Q: The target is the UPF0231 protein VSAL_I2591 from Aliivibrio salmonicida.

Target sequence: MDYEFKKNTLDGTYHANFSMGHEAMGRWLVEDVAKDTELLAELYKQIAAVKNTQDEWKLSGKVMTLVLTDQEVIVQENALFENSEEEFEEDIHIYDDECISVCGLEDFETMLQSWEAFIRRF

Starting nanobody, numbered sequentially along its chain: EVQLVESGGGLVQPGRSLTLSCAASGFTVLIFVLGWYRQAPGKQRELVAAIIGFATKYADSVKGRFTISRDNAKNSIYLQMNSLRPEDTALYYCAAERYRDGERYDYWGQGTQVTVSS

In silico complex, binder last:
Amino acid sequence: MDYEFKKNTLDGTYHANFSMGHEAMGRWLVEDVAKDTELLAELYKQIAAVKNTQDEWKLSGKVMTLVLTDQEVIVQENALFENSEEEFEEDIHIYDDECISVCGLEDFETMLQSWEAFIRRF
Amino acid sequence: EVQLVESGGGLVQPGRSLTLSCAASGFTVLIFVLGWYRQAPGKQRELVAAIIGFATKYADSVKGRFTISRDNAKNSIYLQMNSLRPEDTALYYCAAERYRDGERYDYWGQGTQVTVSS
């Protein structure tokens, strides 16, 4: 998972460009985490809490939901299936690729640290 | 190696219940898109139910009767089939998809037969 962070100096908005398959992670980071330092602190706490366990931790937002595990992290739109076609098909691909992102827990933690460092510059 | 193994099929009377199981190995069921498909003789294979993380989808013909669930500790998904009808007779497949780094990988089980008849 690769990413680049930018701030639009004209309107003050943050932007994140994530590699293919991780667009949902980028949207979640910018929209749900943003500059929320209390949420970042909670995220670091929960990352530590799931390590070397079989536990999972879930953060449900209005649009997106995050799940942390020892192995991997998923970000997923709550309305994942609402825009899918209602046809019966042999293909198991029944959702939009941009609605879900999965990465390793260590990569997720590194990404949060990079985001925190980036937003502190501004 | 990714493997999916279905179990729990059989012959049941109309109105009864049956639970299908799909045991996964070589991946974690939380992260993959997982589903149950069925194929009746002479028909196309159709989606029955799917689970992606915490979201579920059902075919209209099974809504309110069937429930898909996930057990992360057993690395398994289940299909609870209630109020079974003769029309539910089919070979039931477990399937998984992983979309990673611009590539899609699809995996299918061997299938388990469900027969609903008097």
């Amino acid at each position: 998972m690769d990413y680049e962070f930018k701030k639009n100096t004209l309107d003050g908005t943050y932007h994140a460009n994530f590699s293919m398959g991780h667009e949902a992670m980028g949207r979640w980071l910018v929209e749900d985490v943003a500059k929320d330092t209390e949420l970042l602190a909670e995220l670091y706490k929960q990352i530590a809490a799931v390590k070397n366990t079989q536990d999972e931790w879930k953060l449900s937002g209005k649009v997106m939901t995050l799940v942390l595990t020892d192995q991997e992290v998923i970000v997923q739109e709550n309305a994942l299936f609402e825009n899918s076609e209602e046809e019966f098909e042999e293909d198991i691909h029944i959702y939009d690729d941009e609605c879900i992102s999965v990465c390793g827990l260590e990569d997720f933690e590194t990404m949060l640290q990079s985001w925190e460092a980036f937003i502190r510059r501004f | 190696e990714v493997q999916l193994v279905e179990s729990g099929g059989g012959l049941v009377q109309p109105g009864r219940s049956l639970t299908l199981s799909c045991a996964a190995s070589g991946f974690t069921v939380l992260i993959f898109v997982l589903g149950w498909y069925r194929q009746a003789p002479g028909k196309q294979r159709e989606l029955v139910a799917a689970i992606i993380g915490f979201a579920t989808k059902y075919a209209d013909s099974v809504k309110g009767r069937f429930t898909i669930s996930r057990d992360n500790a057993k690395n398994s998904i289940y299909l609870q089939m209630n109020s079974l009808r003769p029309e539910d007779t089919a070979l039931y497949y477990c399937a998984a998809e992983r979309y990673r780094d611009g590539e899609r990988y699809d995996y299918w089980g061997q299938g388990t037969q469900v027969t609903v008849s008097s």

A: All the structures and binding outcomes that follow are computational predictions, not measurements.

Q: What does R98->Y do in the binder's CDR3?

A: It scores below the starting design, which remains the incumbent. Binder R98 forms a salt bridge with target E72, which a neutral tyrosine cannot do. That loss may be why the model cannot place the variant reliably.

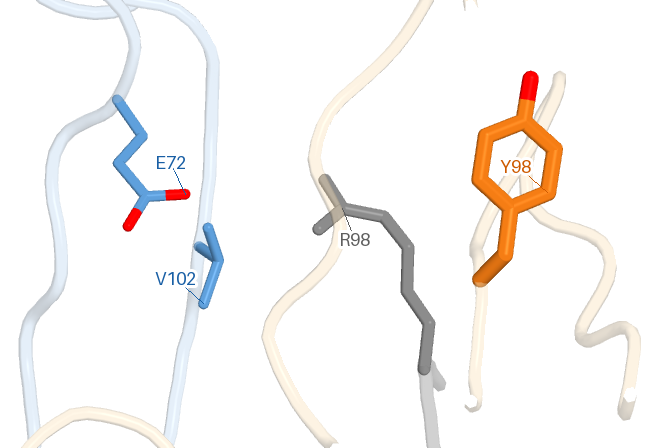
R98->Y near target E72 and V102, with the old side chain gray, the new one orange and target residues blue. Throughout, dashed lines are the polar contacts of just the one model drawn; some don't hold up in repeat predictions, and the text doesn't count them.

Q: How about I31->H/T56->L/K57->M/G102->W, across all three CDRs?

A: By the model, this variant is less likely to bind than the incumbent. Originally, binder I31 rests against target E72 and binder K57 against target F81, while T56 and G102 only graze the target. The new pose is uncertain, and no single mutation can be blamed.

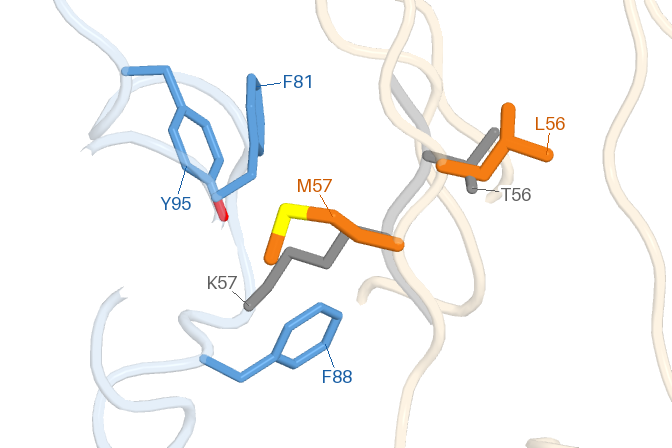
K57->M and T56->L with target F81, F88 and Y95, the old binder laid onto the new pose.

Q: And F54->L alone, in CDR2?

A: It scores below the incumbent. The binder's F54 ring lies against target T65, V67 and Q76. Leucine is also hydrophobic but probably covers that patch less well, and no dependable pose emerges.

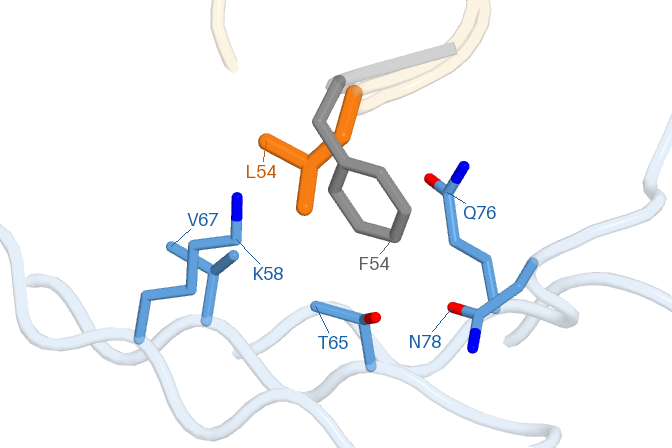
F54->L beside target K58, T65, V67 and Q76.

Q: What comes of I31->K/V33->H/F54->N/K57->I, in CDR1 and CDR2?

A: This also scores below the starting design. The original residues touch target E72, Y95, the V67 patch and F81, respectively. Lysine near E72 looks attractive, but three hydrophobic side chains turn polar at once, and the pose is too uncertain to show what any of them does.

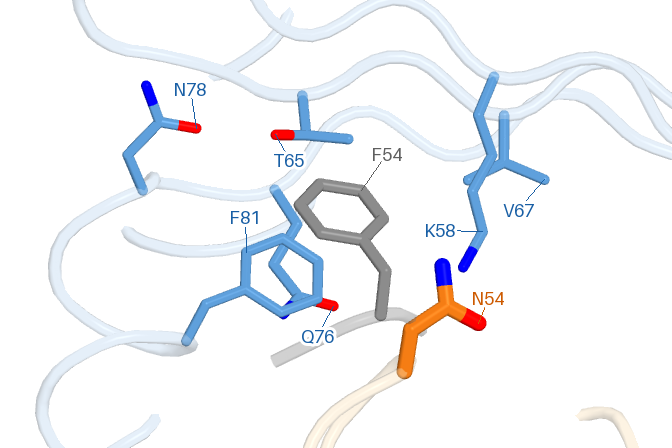
F54->N with target T65, V67, Q76 and F81.

Q: What about L30->F/I31->G/F54->L/Y99->L?

A: It scores above the starting design and becomes the incumbent. In CDR1, L30 touches only target V67, whereas F30 spreads across E56, V67, T69, E72 and I74. Binder G31 trades packing on target E72 for a backbone hydrogen bond to it. Binder L54 sits on target K58 and V67, and position 99 in CDR3 moves from target D97 to Y95 and V102. Elsewhere, binder R70 gains a salt bridge with target E56, and binder R104 a hydrogen bond to target H93. Since F54->L loses alone, the other mutations presumably compensate for it or change its setting.

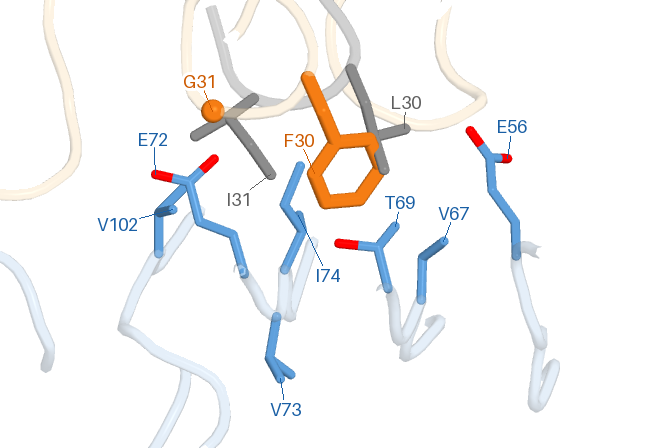
L30->F and I31->G among target E56, V67, T69, E72 and I74.

Q: What if F30->L restores the leucine?

A: The variant scores below the incumbent, so F30 stays. Leucine still reaches target T69, E72 and I74 but loses E56 and V67, and new contacts from binder T28 and R45 do not make up the difference. This suggests that the broad ring contributes to the previous gain.

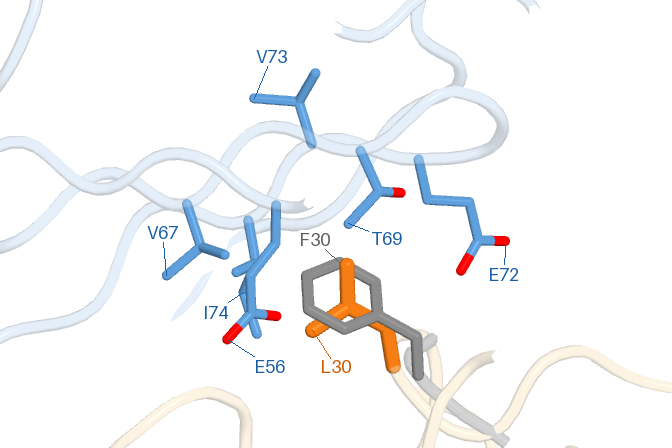
F30->L with target E56, V67, T69, E72 and I74.

Q: How does L54->Q fare in CDR2?

A: It scores far above the incumbent and takes its place. Glutamine gives up leucine's contact with target V67, stays against K58 and hydrogen bonds to E56, while its backbone bonds to target Q76. The likely advantage is a polar tip that can engage the charged edge of this patch, as leucine cannot.

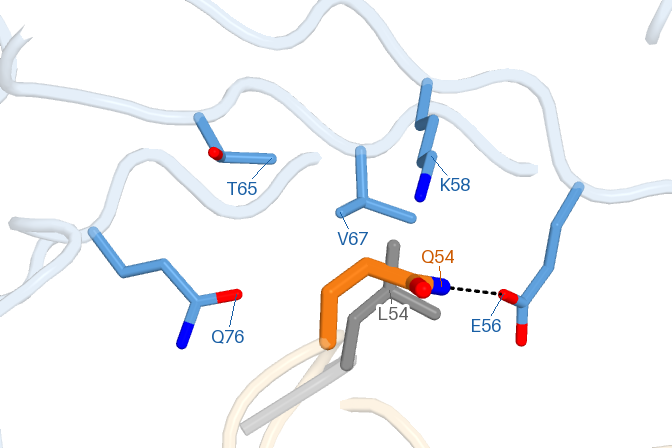
L54->Q beside target E56, K58, V67 and Q76.

Q: With that carried forward, what does R98->F do?

A: The model finds it far less likely to bind. Binder R98 pairs with target E72 and leans on V102, whereas phenylalanine finds no lasting contact. Both aromatic replacements here lose, which points to a need for arginine's charge and reach.

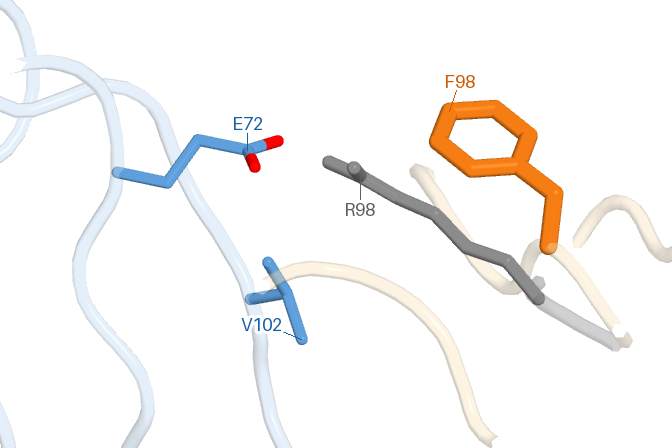
R98->F near target E72 and V102.

Q: And G53->N/Q54->W/T56->F/R104->T, in CDR2 and CDR3?

A: That scores far below the incumbent, with no trustworthy pose. Binder G53 and T56 only brush the target beforehand, but binder Q54 bonds to target E56, and binder R104 has a hydrogen bond to target H93 and a salt bridge with D97. Crowding in CDR2 and lost polar contacts are both plausible causes.

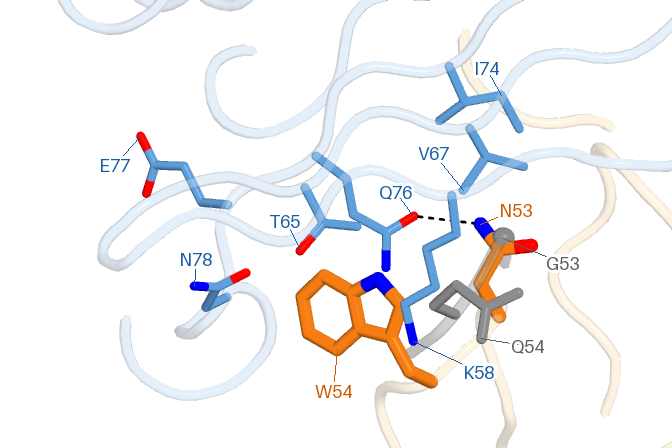
Q54->W and G53->N with target K58, V67, I74 and Q76.

Q: Where does F30->L/V33->G/Q54->F/L99->R land?

A: Far below the incumbent. Binder L30 covers less than the ring does, G33 scarcely reaches target Y95, and F54 keeps packing but forfeits the hydrogen bonds to target E56 and Q76. Binder R99 adds hydrogen bonds to target H93 and Y95, though its own effect cannot be separated from those losses.

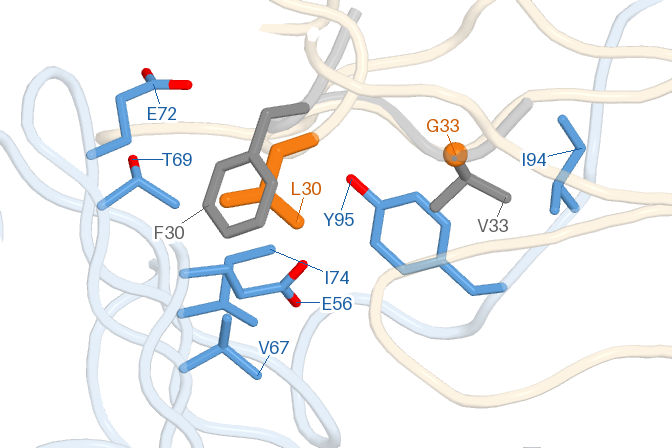
F30->L and V33->G with target V67, T69, I74, I94 and Y95.

Q: What happens with T56->L/A95->Y/E97->L/L99->K, mostly in CDR3?

A: Binding is predicted to be far less likely. In the incumbent, E97 hydrogen bonds to target H93 and Y95, L99 touches target D97, and T56 and A95 make little steady contact. Leucine at 97 cannot supply those side-chain bonds, which may matter, but the model settles on no clear arrangement for the variant.

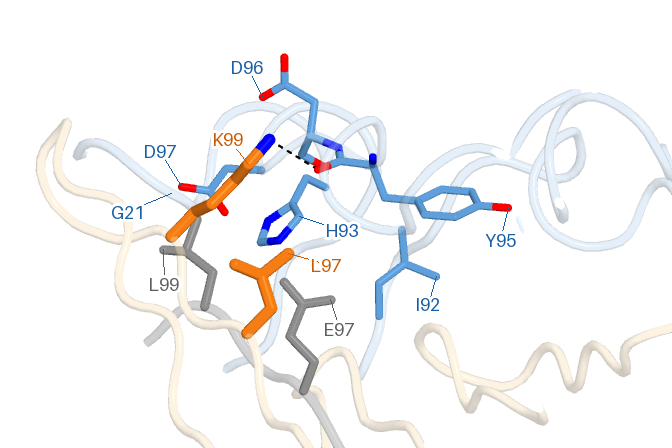
L99->K and E97->L near target I92, H93, Y95 and D97.

Q: What does Q54->R do in the binder's CDR2?

A: It scores slightly above the incumbent and is kept. The hydrogen bond to target E56 becomes a salt bridge, contact with V67 returns, and the backbone bond to Q76 remains. Arginine also lies against the positively charged target K58, and that repulsion may limit the gain.

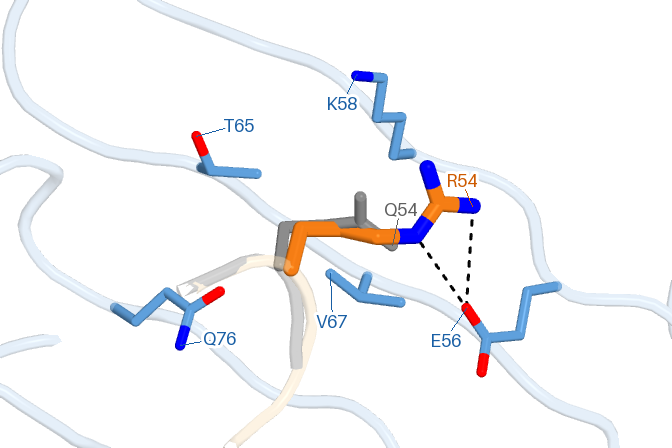
Q54->R beside target E56, K58, V67 and Q76.

Q: How about F30->A in CDR1?

A: It scores far below the incumbent, and its placement is unreliable. A methyl group cannot span target E56, V67, T69, E72 and I74 as the ring does. Leucine loses here and alanine loses heavily, consistent with a need for a large packing surface.

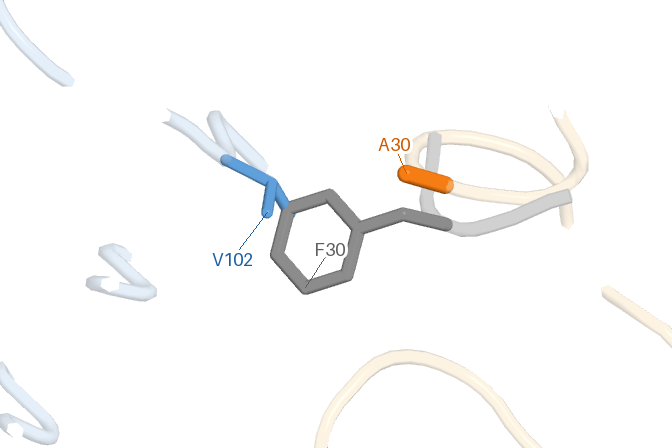
F30->A with target V102, the old binder laid onto the new pose.

Q: And L99->F in CDR3?

A: It scores about level with the incumbent, so L99 stays. Phenylalanine keeps the contact with target D97 and adds M20 and G21. However, binder R104 loses its salt bridge with target D97, and binder R98 leaves target V102, while binder R45 pairs with target E90. The gains and losses may cancel.

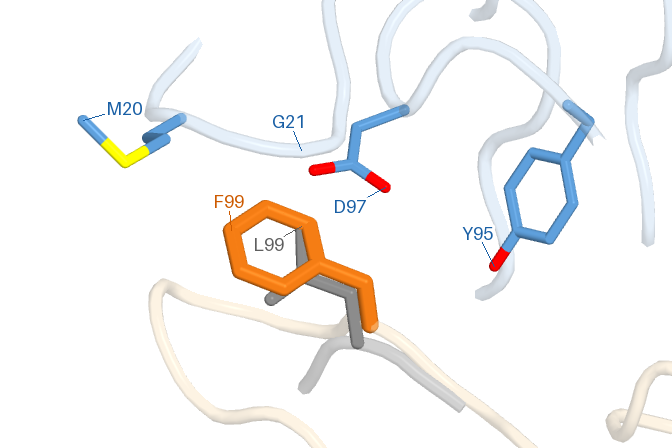
L99->F among target M20, G21, Y95 and D97.

Q: What is the effect of V33->A in CDR1?

A: By the model, the variant is far less likely to bind. Valine rests on target I92 and Y95, while alanine touches I94 and Y95 in a shifted pose. Binder Y37 and E97 lose their packing on target I92, and binder I52 leaves target I74. Although binder K57 gains hydrogen bonds, valine's branched shape seems to be needed to seat its neighbours.

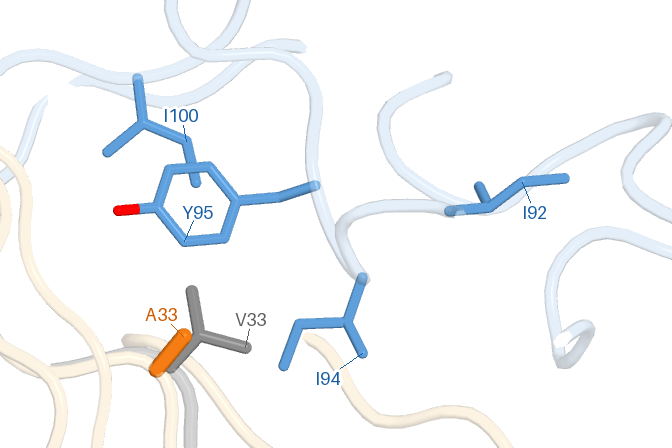
V33->A with target I92, I94, Y95 and I100.

Q: Which design comes out best overall?

A: The one carrying L30->F/I31->G/F54->R/Y99->L relative to the start. It scores far above the starting design, and its interface is predicted with confidence.

Final sequence: EVQLVESGGGLVQPGRSLTLSCAASGFTVFGFVLGWYRQAPGKQRELVAAIIGRATKYADSVKGRFTISRDNAKNSIYLQMNSLRPEDTALYYCAAERLRDGERYDYWGQGTQVTVSS

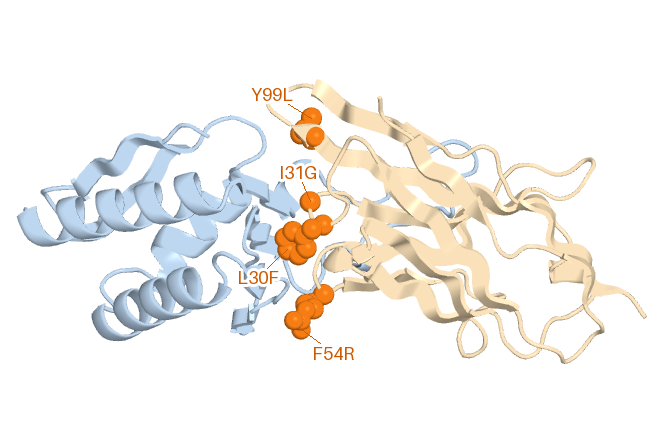
The whole final complex, with the target pale blue, the binder pale orange and side chains that differ from the start as orange spheres.

Q: What does this target want from a binder?

A: The predictions favor a broad aromatic ring at binder position 30, over target V67, T69 and I74, and valine at binder 33, against target I92 and Y95. At binder 54 they favor a long hydrogen-bond donor that reaches target E56, with arginine slightly ahead of glutamine. At binder 98 they favor arginine, paired with target E72.

Binder Y37, I52, K57, E97 and R104 also support the modelled interface, though no variant changes any of them alone. Position 99 accepts leucine or phenylalanine about equally. The changes to avoid, by the model, are shrinking 30 or 33, putting leucine at 54, and exchanging the charge at 98 for an aromatic ring.